# A nanobody against a DUF4177 domain-containing protein

A tryptophan on one of the target's helices is the most distinctive residue of this binding site. Its broad indole ring lies among aliphatic side chains, with a glutamate and a glutamine farther along the same helix. The target is a DUF4177 domain-containing protein from Desulfobulbales, and the binder is a nanobody of 116 residues. All structures and binding effects described here are computed, and none has been measured.

Target sequence: MKIIIGIFQNKEEVTKFHKYRMLDISSLTEVGPFFSKNQALSWMKELHSQIDNSEVAYIPENGDSKLKWYGFTFEE

Starting nanobody sequence: EVQLVESGGGLVQAGGSLRLFCAASGFTVSSYIMAWLRQAPGKRREWVALILTSGSTYYADSVKDRFTISRDNAKNTVSLQMNSLKPEDTAIYFCARGIIDERDLWGQGTQVTVSS

Computed backbone of the complex, before any changes:
């Protein structure tokens, strides 16, 4: 079982991503809020380092400094 | 063998406080992301709080400023101090290591019931 990890600001990003990757929405776990992209990245990097069979699969190119950040995982 | 055992749950009136404990064996809690989650009847399991290896803590909006996650490295335990409890906090509370949805890295849970 592979763990798919990402960070996001808007729920629509997760909806689009899971359909694009054909991931099972029932395996979705969300965490947050994080109050900066760097906080979300710190969580993501720690989780990735602790799970041998995992992939960092989604990081938005741009962020809105007015919005909070969240993390997600899926099982593939 | 990796094992997590939760304790400290019980019945409390709204506005009250409880402290939950998670005793870990088979690994060092300070080397992993540790988390608390909860599941109310008929609802999906919901993340509550986490602590990074650095000691940084993060909380779901529903519990922020009322709950505090902490770690005692000497005792190899994680705890959750819950203040200003509401009936909506009624759930089974689980301690988890790293992978939030992986049952083998979760305790059996401890029931918290908040009466109005």

Residues are numbered sequentially along each chain, without an antibody numbering scheme. Each variant is made from the best design so far, called the parent, and is compared with it.

At the start, the nanobody's CDR1 and CDR2 loops meet the target helix that carries Trp43, Glu46, Leu47 and Gln50. Binder Thr53 hydrogen-bonds to Glu46 through both backbone and side chain. In the nanobody framework, Trp47 rests on target Val31 and Gly32, and Asp61 on target Pro33.

## p.Leu52Phe

This CDR2 change is predicted to be severely damaging. In the parent, binder Leu52 packs against target Trp43 and Glu46, whereas with phenylalanine the model finds no reliable placement for the nanobody. A rigid ring may be too bulky to fit against the helix here. The parent is kept.

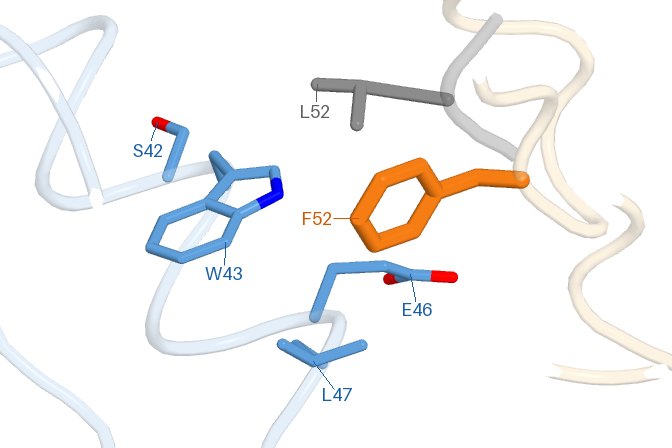
The p.Leu52Phe change beside target Trp43 and Glu46, with the old side chain in gray, the new one in orange and target residues in blue. Each close-up shows one of several predicted models, with close polar atoms joined by dashes; some don't hold up in repeat predictions, and the text doesn't count them.

## p.Ile100Val

The variant is superior by the score. Ile100, in the binder's CDR3, has no consistent contact with the target, but valine lies against target Ile3 and Thr73. Losing one carbon while staying branched and nonpolar probably lets the side chain settle onto this surface. The variant becomes the parent.

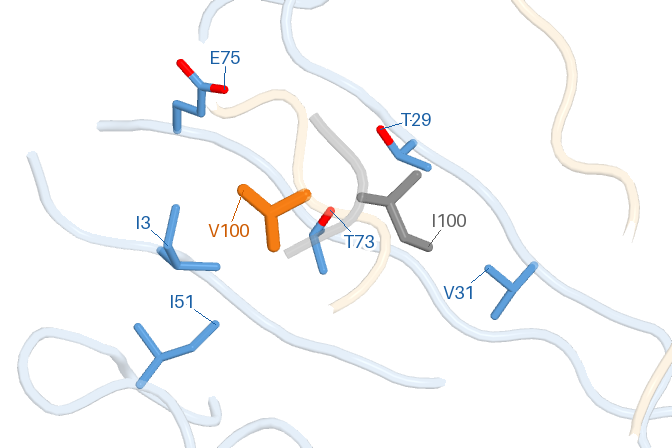
The p.Ile100Val change with target Ile3, Thr73 and nearby residues.

## p.Tyr32Arg

By the model, this variant is far less likely to bind. Binder Tyr32, in CDR1, rests against target Gln50, and with arginine in its place no dependable complex emerges. A flexible, charged chain may be a poor substitute for a flat ring that can cover the glutamine. Tyrosine stays.

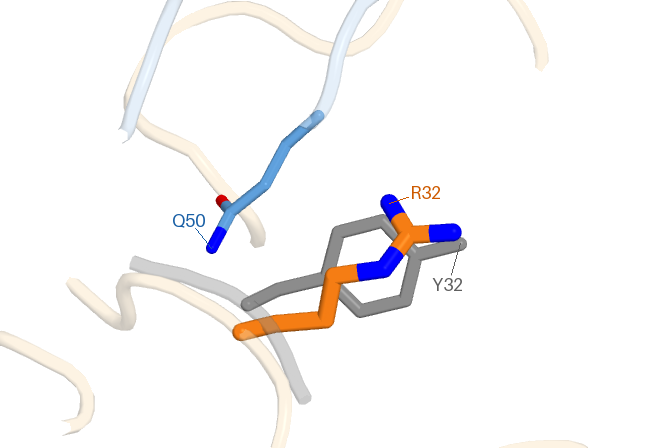
The p.Tyr32Arg change next to target Gln50.

## p.Val100Ser

Serine at this position is predicted to be damaging. It still touches target Ile3 but gives up valine's contact with Thr73. Elsewhere, binder Arg44 gains hydrogen bonds to the backbone of target Ser26 and Leu28, which do not make up the difference. A small polar side chain probably covers this patch less well, and Val100 is retained.

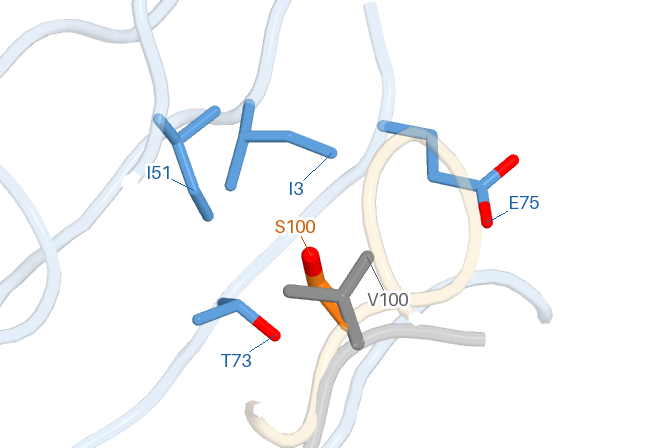
The p.Val100Ser change with target Ile3 and Thr73.

## p.Ile99Gly

This CDR3 change is predicted to be tolerated, with about the same result as the parent. Binder Ile99 packs against target Val31 and Trp43, while glycine only grazes Thr29.

The binder's neighboring Val100 now reaches target Leu47 and makes a backbone hydrogen bond to Thr29, and binder Arg44 bonds to the backbone of target Ser26. These gains may offset the missing side chain, so a neutral outcome need not mean that a residue was idle. The parent is unchanged.

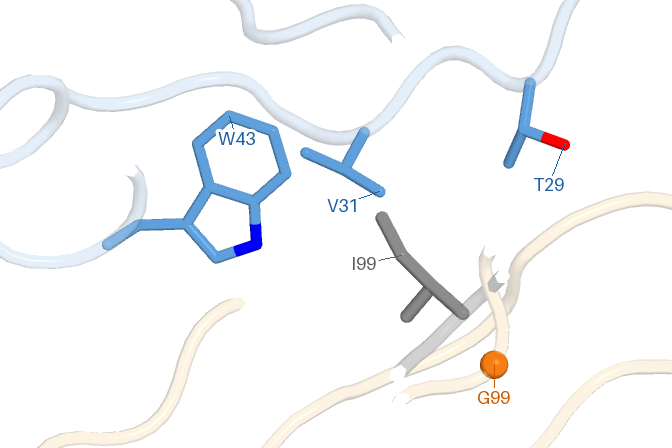
The p.Ile99Gly change with target Thr29, Val31 and Trp43.

## p.Tyr32His

The histidine variant is inferior by the score. Like tyrosine, it lies against target Gln50, and binder Glu102 even picks up a contact with target Met1. The contacts do not explain the decline, although a smaller, more polar ring may cover the glutamine less effectively. The change is dropped.

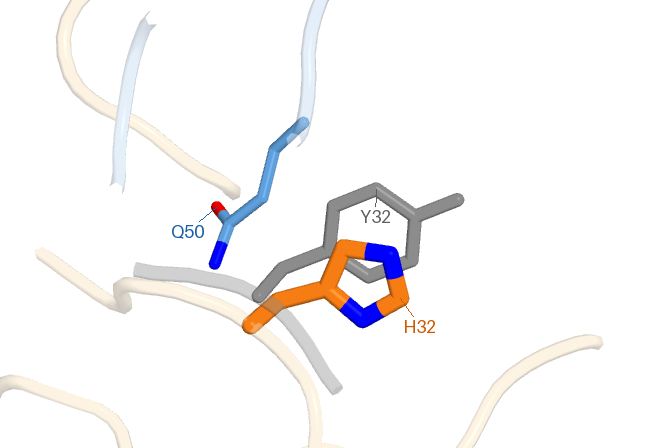
The p.Tyr32His change next to target Gln50.

## p.Gly98Ser

This variant is more likely to bind, by the model. Gly98, in the binder's CDR3, only brushes target Leu47, whereas serine forms a hydrogen bond to target Gln50. A small hydroxyl suits the glutamine's amide, which can both donate and accept hydrogen bonds. The added bond is a plausible source of the gain, and Ser98 is carried forward.

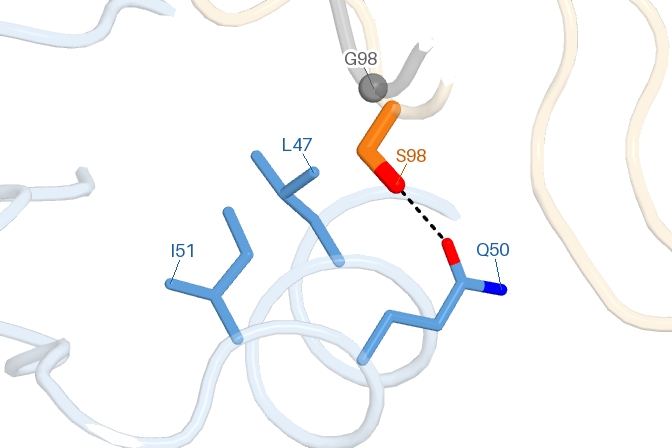
The p.Gly98Ser change with target Leu47, Gln50 and Ile51.

## p.Ile33Leu

Exchanging these isomers in CDR1 is predicted to be damaging. Binder Ile33 packs against target Glu46, Leu47 and Gln50, and its backbone hydrogen-bonds to Gln50. Leucine keeps the bond but loses the packing. Isoleucine branches one carbon closer to the backbone, which apparently puts its bulk where the helix can meet it. Ile33 remains.

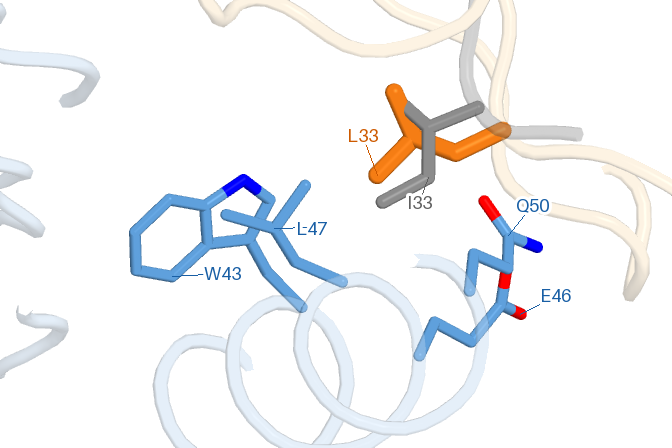
The p.Ile33Leu change with target Glu46, Leu47 and Gln50.

## p.Tyr58Thr

By the score, this CDR2 variant is greatly inferior. Binder Tyr58 lies against target Phe34 and Gln39. Threonine keeps the Phe34 contact and hydrogen-bonds to the backbone of target Pro33, but no longer packs on Gln39, which instead bonds to binder Ser56 and the backbone of binder Thr57.

More hydrogen bonds do not guarantee a better interface, since each one replaces bonds to water. Here they may be poor compensation for a less nonpolar partner beside Phe34. The parent stands.

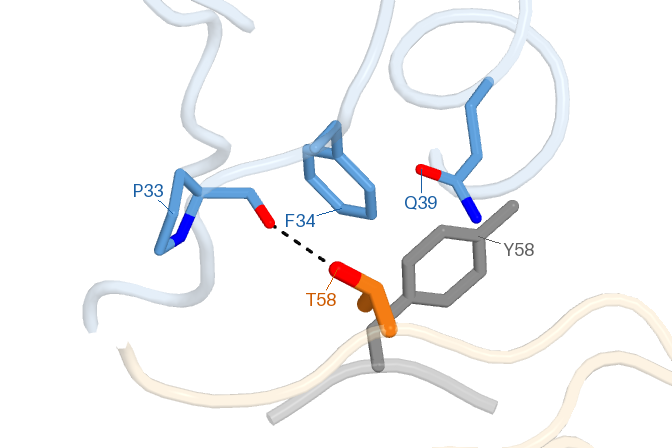
The p.Tyr58Thr change with target Pro33, Phe34 and Gln39.

## p.Leu52Met

Methionine is predicted to be highly advantageous. It meets the same target residues as leucine, Trp43 and Glu46, so the identity of the partners does not account for the gain. Its unbranched, flexible chain may follow the surface more closely, and its polarizable sulfur is well suited to an indole ring. Adaptable shape would also explain why it fares so differently from phenylalanine. This variant is the new parent.

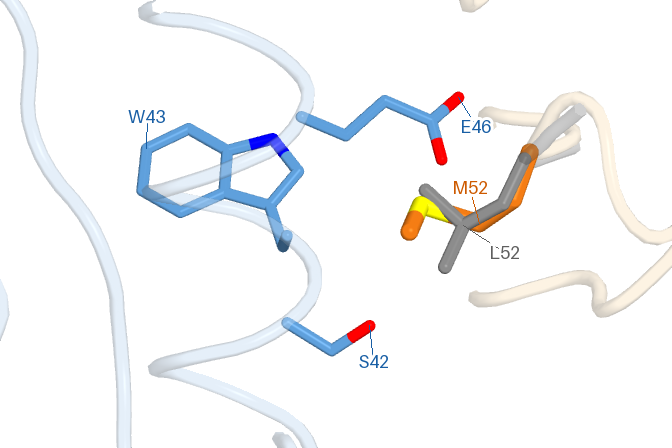
The p.Leu52Met change with target Ser42, Trp43 and Glu46.

## p.Ile99Leu, p.Glu102Val and p.Asp104Gly

Together, these CDR3 changes give a variant that is superior by the score. In the current parent, binder Ile99 contacts target Trp43 and Leu47, and leucine keeps both while adding Val31. Binder Glu102 only skims target Met1, and its replacement has no consistent contact. Neither aspartate nor glycine at binder position 104 engages the target steadily.

Fuller hydrophobic packing could be responsible, but so could the removal of two negative charges or a shift in loop shape. No change can be credited separately, and all three are carried forward.

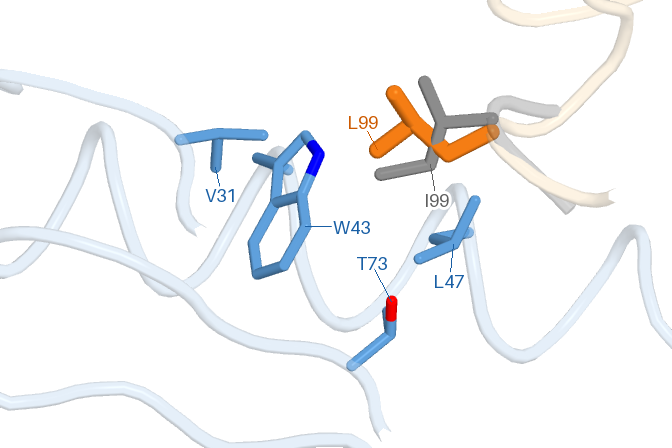
The p.Ile99Leu change with target Val31, Trp43 and Leu47.

## p.Tyr58Val

Valine is predicted to be tolerated, leaving the design about level with its parent. It keeps tyrosine's contact with target Phe34 and loses the one with Gln39. Binder Ser56 hydrogen-bonds to Gln39, and binder Met52 gains a contact with target Ser42.

An aromatic ring is therefore not essential in this setting. Valine is similar in size to threonine, which suggests that nonpolar character matters beside Phe34, although the two were tried in different parents. With no clear gain, Tyr58 is kept.

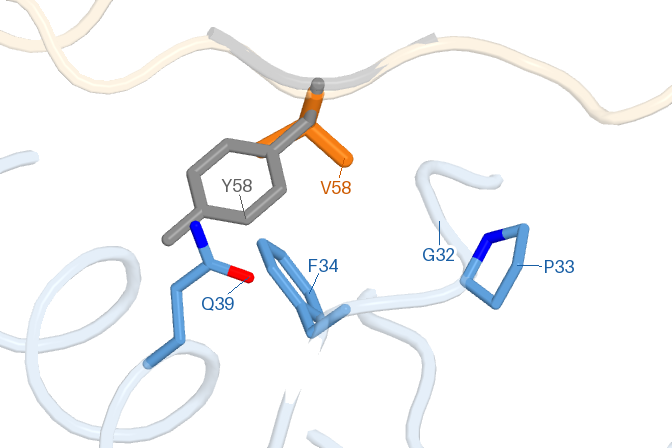
The p.Tyr58Val change with target Phe34 and Gln39.

## p.Ile33Leu, p.Ser98Gly and p.Arg103Gly

This combination is less likely to bind, by the model. Binder Leu33 retains the backbone bond to target Gln50 and touches Glu46, but lacks isoleucine's packing on Leu47 and Gln50. Glycine at binder position 98 forfeits serine's hydrogen bond to Gln50 and its contact with target Ile51. Position 103 has no regular target contact before or after.

Binder Leu99 also loses target Leu47, while Met52 gains target Ser42. The decline agrees with the earlier single changes at positions 33 and 98, but the effect of p.Arg103Gly cannot be separated. None is adopted.

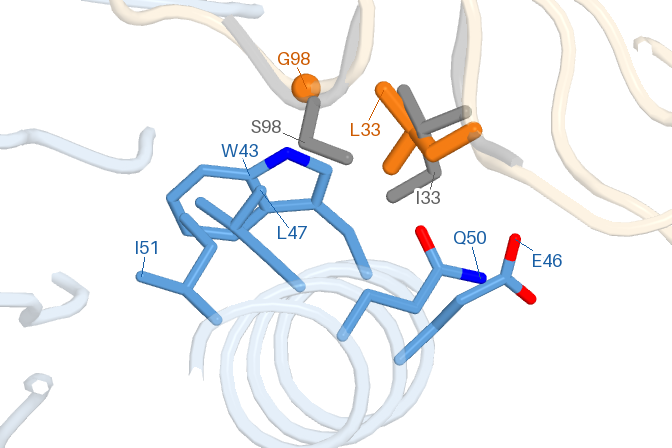
The p.Ile33Leu and p.Ser98Gly changes with target Glu46, Leu47, Gln50 and Ile51.

## p.Tyr32Pro

Proline here is predicted to be damaging. Where binder Tyr32 rests against target Gln50, proline makes only glancing contact with Glu46 and Gln50. Its compact ring has little reach and may also constrain the CDR1 backbone. As with arginine and histidine, the loss of a broad aromatic face is a possible cause. The parent keeps its tyrosine.

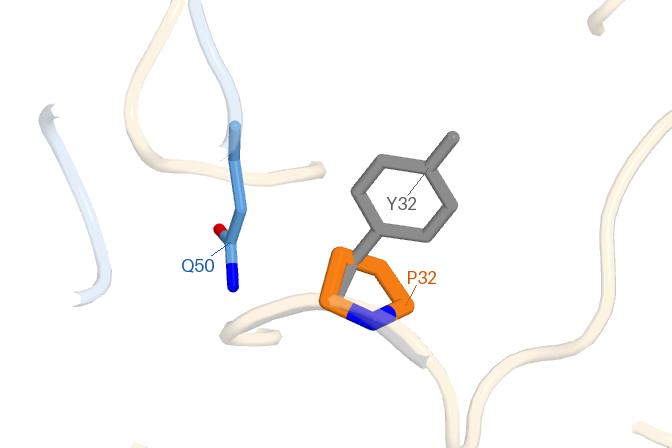
The p.Tyr32Pro change next to target Gln50.

## p.Leu50Phe, p.Tyr59Phe and p.Ser98Gly

The combined variant is inferior by the score. Binder Leu50 packs against target Val31 and Trp43, and phenylalanine extends this to Phe34. At binder position 59, either ring only brushes target Gly32 and Pro33. Gly98 again lacks serine's contacts with target Gln50 and Ile51, while binder Ile33 loses its packing on Gln50 and binder Leu99 loses target Leu47.

Removing the serine is a likely contributor, given the earlier comparison at that position. Neither phenylalanine can be judged on its own, and the parent is retained.

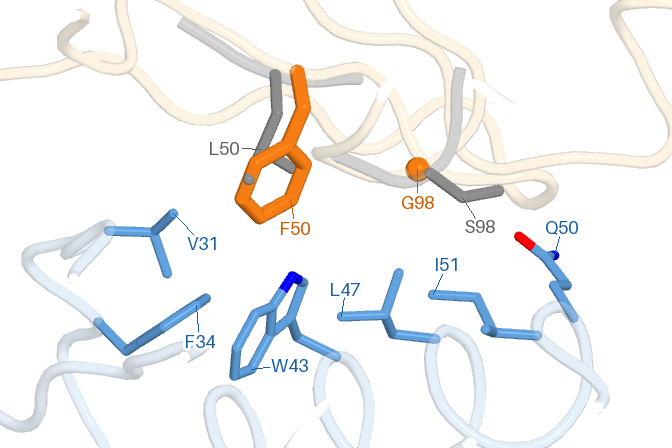
The p.Leu50Phe and p.Ser98Gly changes with target Val31, Phe34, Trp43 and Gln50.

## p.Ile33Trp

By the model, the tryptophan variant is much less likely to bind. Binder Ile33 fits against target Glu46, Leu47 and Gln50, but the nanobody cannot be placed with confidence once an indole replaces it. The ring is probably too large. Together with the leucine result, this suggests a space that is selective for shape as well as hydrophobicity. Isoleucine is kept.

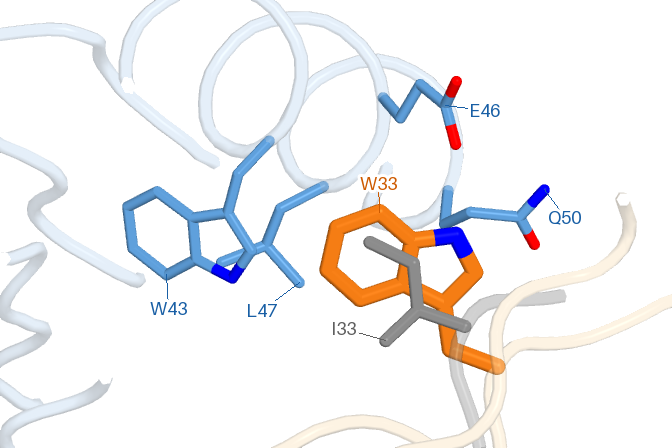
The p.Ile33Trp change with target Trp43, Glu46, Leu47 and Gln50.

## p.Ser98Asp

Aspartate is predicted to be damaging. It touches target Leu47, Gln50 and Ile51 but lacks the hydrogen bond that binder Ser98 makes to Gln50. Binder Ile33 also loses its packing on Gln50, and binder Leu99 its contact with Leu47. A carboxylate probably pays a price for shedding water beside two aliphatic side chains, so Ser98 stays.

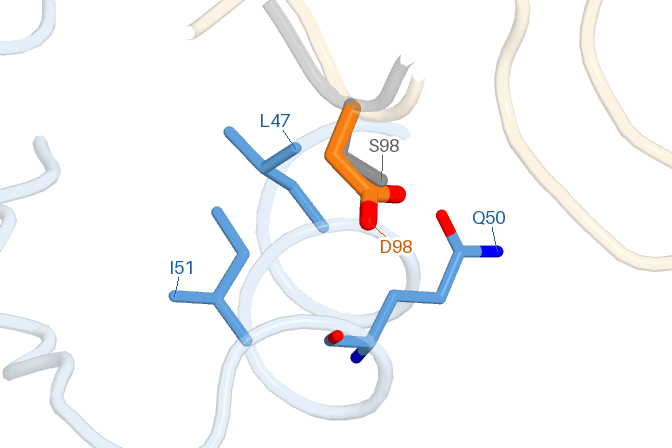
The p.Ser98Asp change with target Leu47, Gln50 and Ile51.

## The resulting design

The best design carries p.Leu52Met, p.Gly98Ser, p.Ile99Leu, p.Ile100Val, p.Glu102Val and p.Asp104Gly. It is far superior to the starting nanobody by the score, and its interface is predicted with confidence.

Final nanobody sequence: EVQLVESGGGLVQAGGSLRLFCAASGFTVSSYIMAWLRQAPGKRREWVALIMTSGSTYYADSVKDRFTISRDNAKNTVSLQMNSLKPEDTAIYFCARSLVDVRGLWGQGTQVTVSS

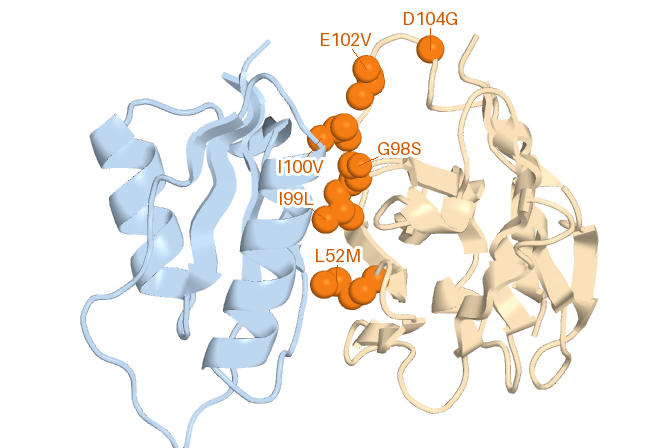
The whole final complex, with the target in pale blue, the binder in pale orange and side chains that differ from the start as orange spheres.

## What the target wants from a binder

The predictions favor close nonpolar packing around target Trp43, supplied by binder Leu50, Met52 and Leu99. Flexible methionine at position 52 gives the largest modelled gain, while position 99 is more forgiving and tolerates glycine in an earlier parent. At binder position 100, the preference is for compact, nonpolar valine, which finally rests on target Ile3 and Ile51.

Around target Gln50, the predictions favor binder Tyr32 for its broad ring, Ile33 for its shape and Ser98 for its small, neutral hydrogen-bonding group. Beside target Phe34, binder position 58 accepts tyrosine or valine. The bonds from binder Thr53 to target Glu46 and the framework contacts of binder Arg44, Trp47 and Asp61 complete the modelled interface, but these positions are not varied.

The model disfavors bulky rings at binder positions 33 and 52, leucine at 33, and arginine, histidine or proline at 32. It also argues against glycine or aspartate at 98 and small polar replacements at 58 and 100, even when new hydrogen bonds appear.